A tryptophan, the only one in the sequence, sits beside a patch of leucines and charged side chains on the target, a DUF3783 domain-containing protein from Eubacteriales. A 67-residue minibinder is modelled against this site. Every structure and every verdict on binding here is computed, and none is measured.

Target sequence: MERLIYFAAGNPEKKERLSALAAGLNLRLMEVSPLLTGQTIGFLSGIDGFEERPLKPLETPPVLREEALIFSGLTRERLDEVLRALREGGIYISLKAIVTPHNVNWTLAQLCRELEEERSQMQRMQEERK

Starting binder: DEEFYDMVEEMVEEKVKKGKKAYAAKLEEFRRIRASKGPDKDKQMFRFLLSLLDLMDREDDEEEEEQ

The two are predicted to dock like this:
């Protein structure tokens, strides 16, 4: 059940390059529509027991402005292969995460917010180290 | 899930075995978090995995870039 979960944030050039990368590794790439940013990582990963989350009345999907790449179900070897291919292909994606037993229950939007917070916190800690 | 944590540990151990010095500290950190008990374990593991991914993404022994 390995796959890459990709949210493009309106950058179609990188989508095509990622599709080619995934195809070359015989790896499924799932591009997440802006309409699905409120779905759980488990649903996007295709894991049994995770169903599509319906929108509440008047709810719109969260708007995400940054692209993200989520690694689901990869073995250590496969993860290393993907990361190497990204480096060799010059493909940079600032928000990256591995699906874990804990974050599998988070929505994509929640995961991306946590990634942004951690990036911000790491930046502040680096600036404060002397 | 223990299978997930086994996979992460094995991955970091292999990097250390290949002489990737930056991963030695990562291995010790992972083991500490994995053995920990408490409400902060999941958050610590999330942060660790993000830092591990960042290191793997840079994999040129760019130790100075982790500041």
């Amino acid at each position: 059940m390995e796959r890459l979960i990709y949210f493009a944030a309106g950058n179609p050039e990188k989508k095509e390059r990622l599709s080619a990368l995934a195809a070359g590794l015989n790896l499924r790439l799932m591009e997440v529509s802006p309409l699905l940013t409120g779905q759980t990582i488990g649903f996007l990963s295709g894991i049994d027991g995770f169903e599509e989350r319906p929108l509440k009345p008047l709810e719109t999907p969260p708007v995400l402005r940054e692209e993200a790449l989520i690694f689901s179900g990869l073995t250590r070897e496969r993860l290393d292969e993907v990361l190497r291919a990204l480096r060799e292909g010059g493909i940079y994606i600032s928000l990256k995460a591995i699906v874990t037993p804990h974050n599998v229950n988070w929505t994509l939007a929640q995961l991306c917010r946590e990634l942004e917070e951690e990036r911000s916190q790491m930046q502040r800690m680096q600036e404060e180290r002397k | 899930d223990e299978e997930f944590y086994d996979m992460v540990e094995e991955m970091v151990e292999e990097k250390v075995k290949k002489g990737k010095k930056a991963y030695a500290a990562k291995l010790e950190e992972f083991r500490r978090i994995r053995a920990s008990k408490g409400p902060d374990k999941d958050k610590q593991m999330f942060r660790f995995l993000l830092s591990l991914l960042d290191l793997m993404d840079r994999e040129d022994d760019e130790e100075e870039e982790e500041q």

The binder meets the target mainly through helices 1 and 3. Below, residues numbered above 70 belong to the target, and all others to the binder. Each mutant is made from and compared with the template, the best design so far.

What follows from D to W at position 1, D to H at position 42 and K to N at position 43? The binder's terminal D1 rests on the target's P101, D42 hydrogen-bonds to H102, and K43 forms salt bridges with E114 and E118.

Result: Computed binding goes down. W1 touches T100 and P101, and H42 keeps the hydrogen bond, but N43 only grazes W106. Losing both salt bridges is a plausible cause, though the three mutations cannot be separated.

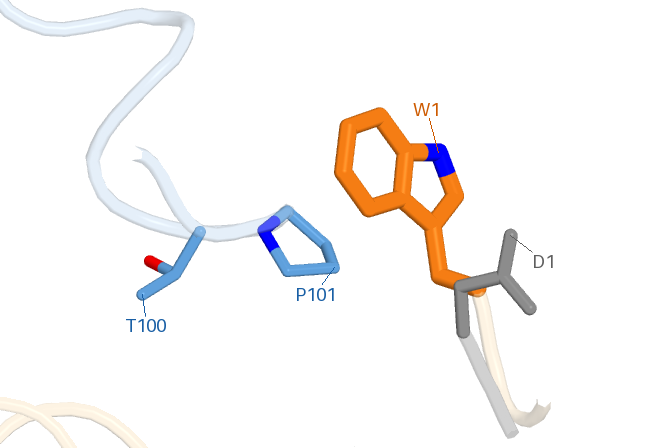
D to W at position 1 near T100 and P101, with the old side chain gray, the new one orange and target residues blue. Throughout, dashed lines are the polar contacts of just the one model drawn; the text follows the consensus of the predictions, so the two can differ.

How does K to R at position 43 fare alone? In helix 3, K43 pairs with the target's E114 and E118.

Result: Predicted binding is about the same, and the template stays. R43 makes both salt bridges, so either long, positive side chain seems to suit these glutamates.

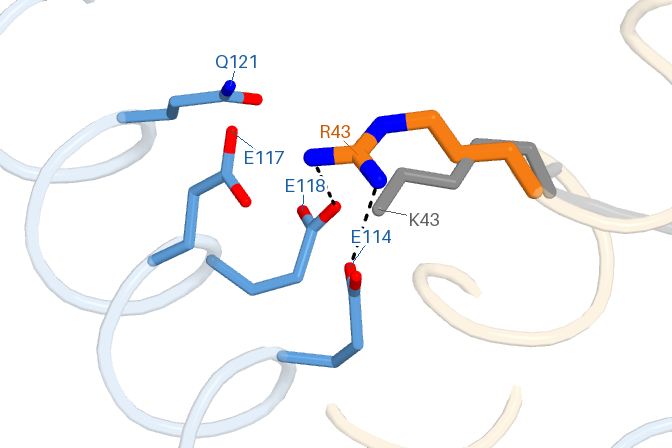
K to R at position 43, with E114, E117, E118 and Q121.

What about E to D at position 14, K to L at position 43 and R to M at position 47? E14 pairs with the target's R76, K43 with E114 and E118, and R47 with E118 while hydrogen-bonding to Q121.

Result: This mutant is predicted to bind more weakly. D14 keeps its salt bridge, but L43 has no stable partner and M47 merely lies against E118. Removing two positive charges opposite an acidic helix probably accounts for the loss.

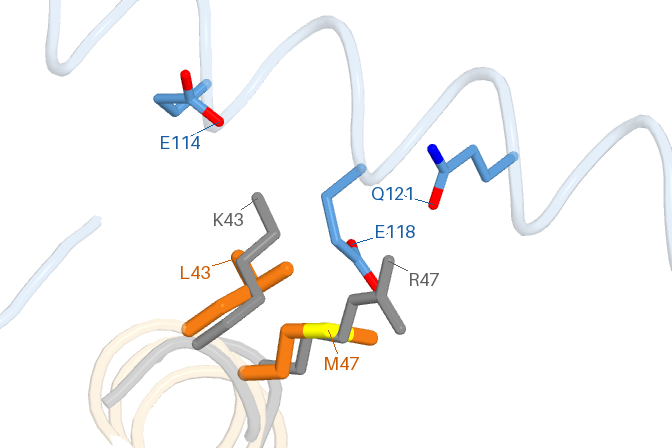
R to M at position 47 and K to L at position 43, with E114, E118 and Q121.

Does E to Q at position 10 matter? In helix 1, E10 only brushes the target's R76.

Result: Computed binding holds steady. Q10 lies against R76 and hydrogen-bonds to it, but an exposed hydrogen bond competes with water and may add little.

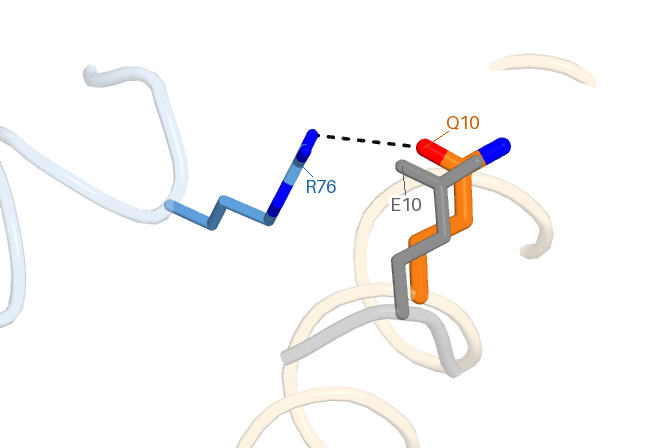
E to Q at position 10, beside R76.

What is the effect of E to Q at position 59? E59, in the loop after helix 3, lies near the like charge of the target's D80.

Result: Expected affinity is essentially unchanged. Q59 removes the like-charge pairing and makes a backbone hydrogen bond with R87, so any repulsion was probably mild.

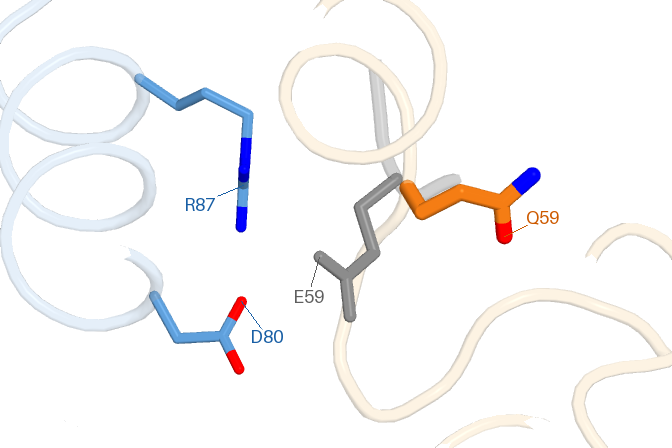
E to Q at position 59, with D80 and R87.

How does the binder respond to M to I at position 11, F to M at position 46 and M to Q at position 56? M11 contacts the target's R76 and L79. F46 nestles among W106, L111, E114, L115 and E118. M56 touches L79 and L83 and has a backbone hydrogen bond with R87.

Result: The combination is predicted to impair binding severely. No reliable bound arrangement emerges, so new contacts cannot be read. Disturbing three hydrophobic contacts at once may be too much, but no single mutation can be blamed.

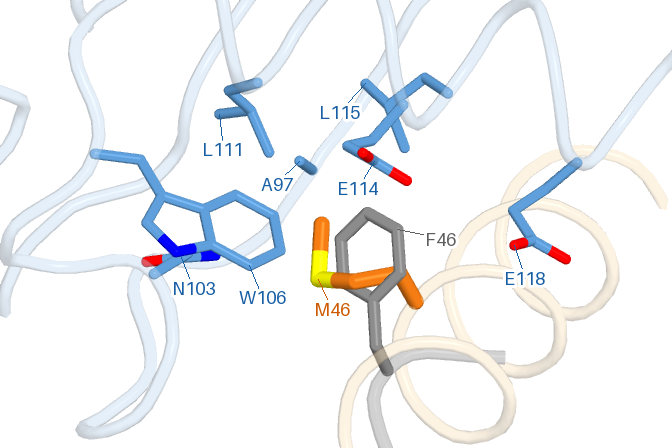
F to M at position 46, with A97, N103, W106, L111, E114, L115 and E118.

What does E to P at position 59 do? The template still has E59 close to the target's D80.

Result: Computed binding barely moves. P59 rests on R87, whose backbone hydrogen bonding shifts from the binder's M56 to D57 and R58, while M7 loses touch with R76. The loop appears able to rearrange at little cost.

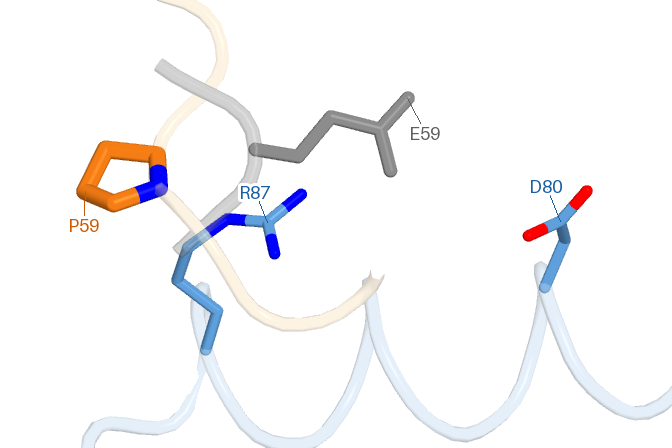
E to P at position 59, with D80 and R87.

Next, what of F to Q at position 46 alone? The ring of F46 touches the target's W106, L111, E114, L115 and E118.

Result: Predicted binding stays level. Q46 keeps contact with L111 and L115 and hydrogen-bonds to N103. Elsewhere, the binder's L50 and D54 reach R119, while D57 loses its salt bridge to K96. The new contacts may offset the missing ring.

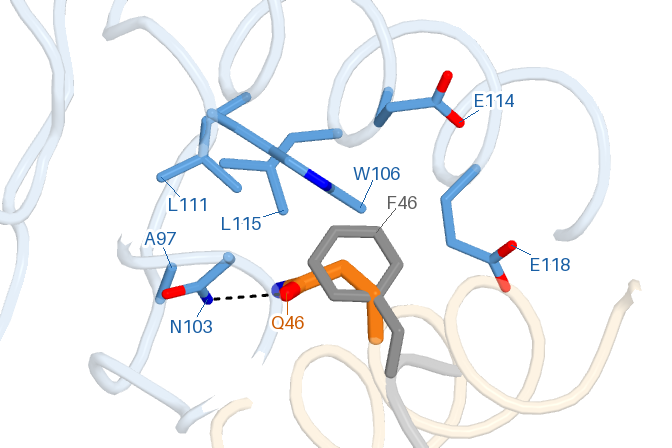
F to Q at position 46, with A97, N103, W106, L111, E114, L115 and E118.

How does L to V at position 50 compare? In helix 3, L50 sits against the target's A97, L115 and E118.

Result: No clear change in affinity is expected. The shorter V50 touches only E118, which suggests that the other two contacts are dispensable here.

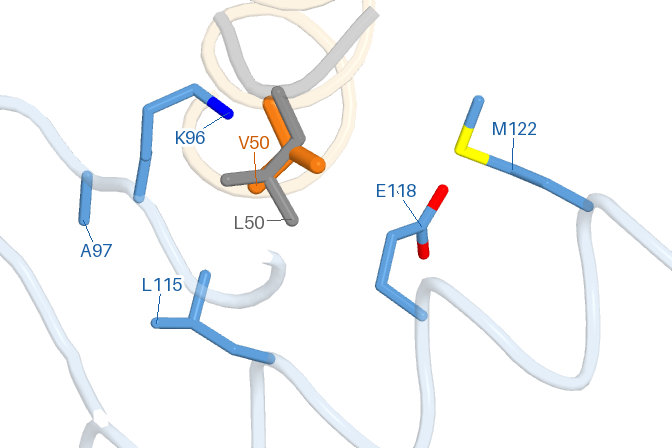
L to V at position 50, with K96, A97, L115, E118 and M122.

And D to N at position 42? D42 lies against the target's H102 and hydrogen-bonds to it.

Result: The mutant is predicted to bind about as tightly as the template. N42 preserves both interactions, so the negative charge seems unnecessary.

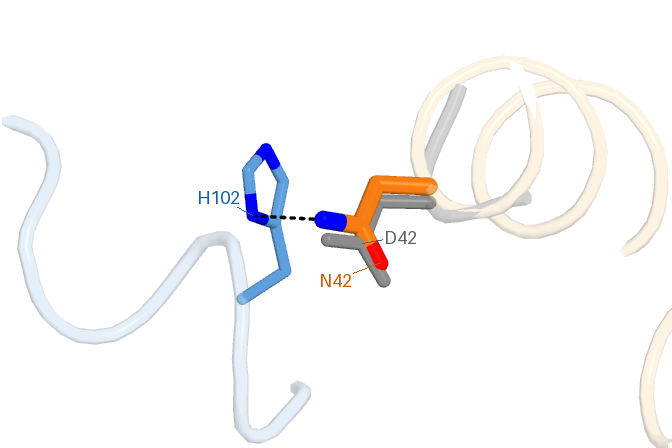
D to N at position 42, beside H102.

What comes of F to L at position 4, K to R at position 43 and L to I at position 50? F4 covers the target's I98, T100 and P101, K43 pairs with E114 and E118, and L50 touches A97, L115 and E118.

Result: These mutations are predicted to strengthen binding, and all three enter the template. L4 touches only T100, R43 keeps both salt bridges, and I50 meets L115 and E118. The binder's D61 gains a salt bridge with R87, while D42 loses its hydrogen bond and M56 leaves L79. The contacts offer no clear explanation. Arginine alone made no difference earlier, which points to position 4, position 50 or the combination.

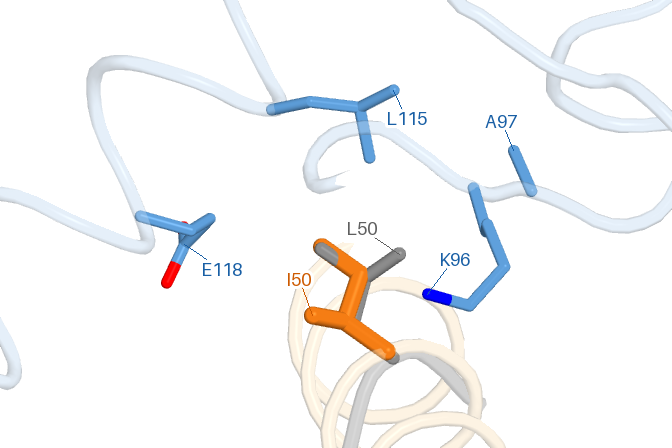
L to I at position 50, with K96, A97, L115 and E118.

Where do M to I at position 7, D to E at position 57 and D to S at position 61 lead? M7 touches the target's R76, D57 both rests on and pairs with K96, and D61 pairs with R87 near the like-charged E88.

Result: The set is expected to reduce affinity. I7 still touches R76 and E57 keeps the salt bridge, but the packing on K96 goes and S61 has no lasting contact. These losses may add up, and the branched isoleucine may suit helix 1 less well.

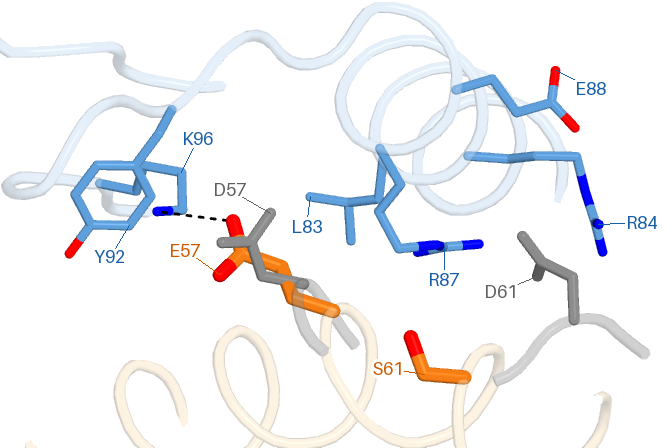
D to E at position 57 and D to S at position 61, with L83, R84, R87, E88, Y92 and K96.

What happens with D to P at position 1? D1 leans on the target's P101.

Result: Computed binding is much as before. P1 keeps that contact. The binder's D61 loses its salt bridge with R87, so that pair alone seems to count for little.

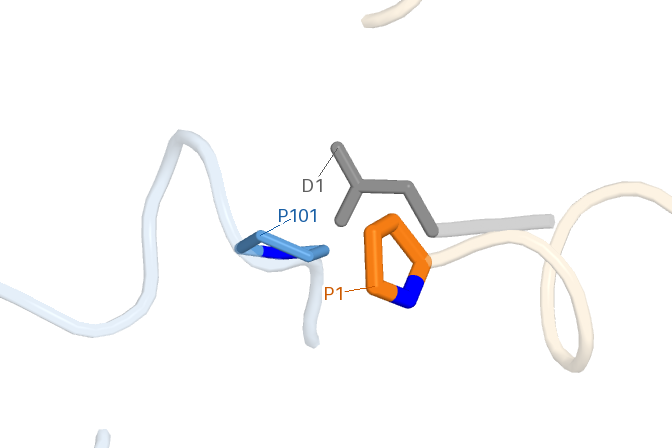
D to P at position 1, beside P101.

How do E to M at position 10, M to F at position 11 and D to N at position 42 work together? In this template E10 forms a salt bridge with the target's R76, M11 touches R76 and L79, and D42 rests on H102.

Result: Computed binding goes down sharply. M10 touches R76 without a charge to pair with it, F11 meets R76 and D80 but not L79, and N42 stays on H102. Contacts from F46 to E118 and from D61 to R87 also vanish. Since N42 was tolerated earlier, the likelier causes are the lost charge at position 10 and a ring too bulky for position 11.

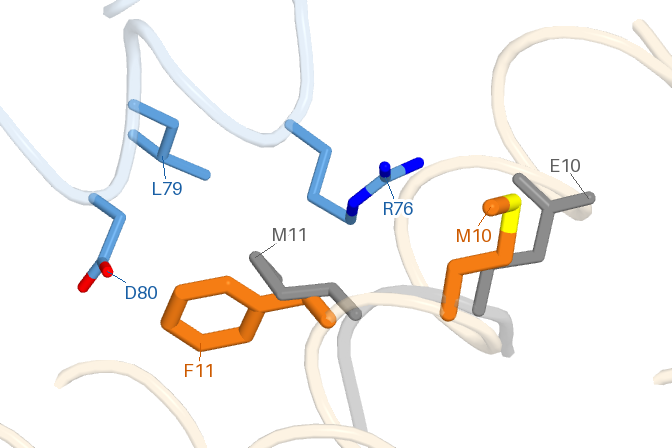
M to F at position 11 and E to M at position 10, with R76, L79 and D80.

What about M to L at position 11 by itself? M11 lies between helix 1 and the target's R76 and L79.

Result: This mutant is predicted to bind more tightly and becomes the template. L11 has the same partners. Leucine is less flexible than methionine and favors helices, so it may fill the space at a lower cost in ordering.

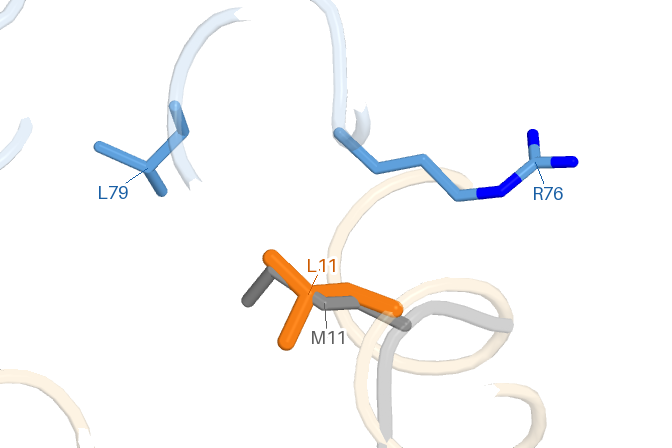
M to L at position 11, with R76 and L79.

Does D to S at position 1 make a difference? The template retains D1 against the target's P101.

Result: The mutation is expected to enhance affinity and is carried forward. S1 scarcely reaches P101, so the contacts do not explain the gain. Charge removal alone is an unlikely reason, since proline did not help.

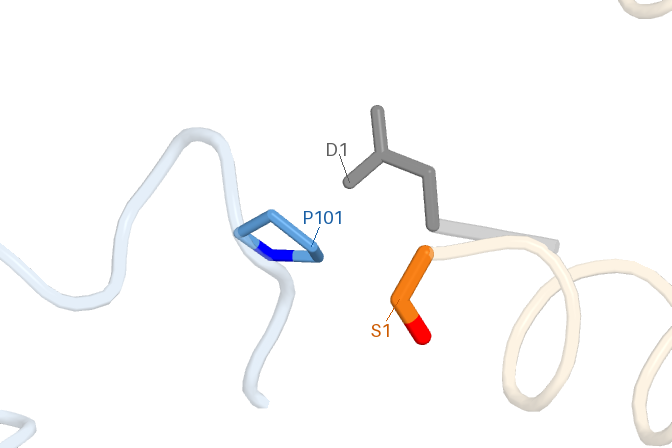
D to S at position 1, beside P101.

What follows from R to Q at position 43, R to Y at position 58 and D to T at position 61? R43 pairs with the target's E114 and E118, R58 grazes R87, and D61 forms a salt bridge with R87.

Result: Together they are predicted to weaken binding. Q43 offers only a hydrogen bond to E118, Y58 skims Y92, and T61 finds no steady partner. S1 settles onto P101, but D57 and E59 stop packing against K96 and R87, respectively. The missing charge at position 43 is again a suspect.

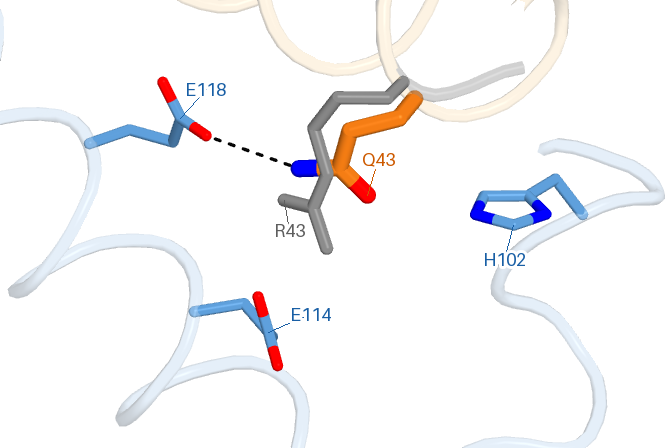
R to Q at position 43, with H102, E114 and E118.

How does the binder take R to E at position 43, L to M at position 49 and L to Y at position 53? R43 pairs with the target's E114 and E118, L49 lightly touches I98 and T100, and L53 fits against F71, K96, A97 and I98.

Result: The mutant is predicted to bind far more weakly, and no dependable complex is modelled. E43 would face two like charges and Y53 may crowd a hydrophobic patch, but neither effect is isolated.

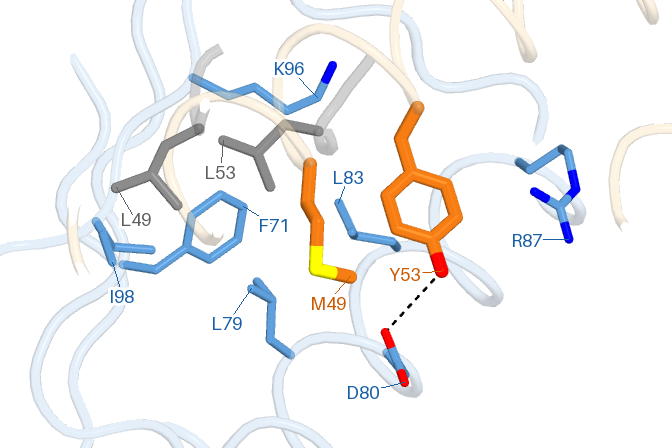
L to Y at position 53 and L to M at position 49, with F71, L79, D80, L83, R87, K96 and I98.

The best design carries S1, L4, L11, R43 and I50. Its interface is modelled with confidence, and it is predicted to bind far more tightly than the starting binder.

Final binder: SEELYDMVEELVEEKVKKGKKAYAAKLEEFRRIRASKGPDKDRQMFRFLISLLDLMDREDDEEEEEQ

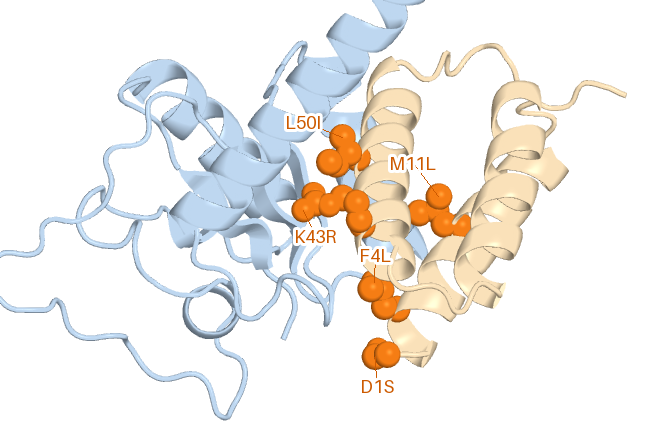
The final complex, with the target pale blue, the binder pale orange and side chains that differ from the start as orange spheres.

For this target, the predictions favor hydrophobic side chains of moderate size, flanked by complementary charges. Leucine at binder position 11, against the target's R76 and L79, has the clearest support, and serine is preferred at position 1. The best design also sets L4 on T100, F46 among W106, L111 and L115, I50 on L115, E118 and M122, L53 on F71 and the K96 to I98 strand, and M56 on L83. Position 46 tolerates glutamine and position 50 valine, while positions 42 and 59 show no need for their charge.

The target's E114 and E118 appear to want lysine or arginine at position 43, supported by R47. The binder's E10, K15 and D57 complete the charge pattern opposite R76, D80 and K96. The predictions argue against neutral or acidic residues at position 43, isoleucine or phenylalanine at position 11, and tyrosine at position 53, although each of these appears only alongside other mutations.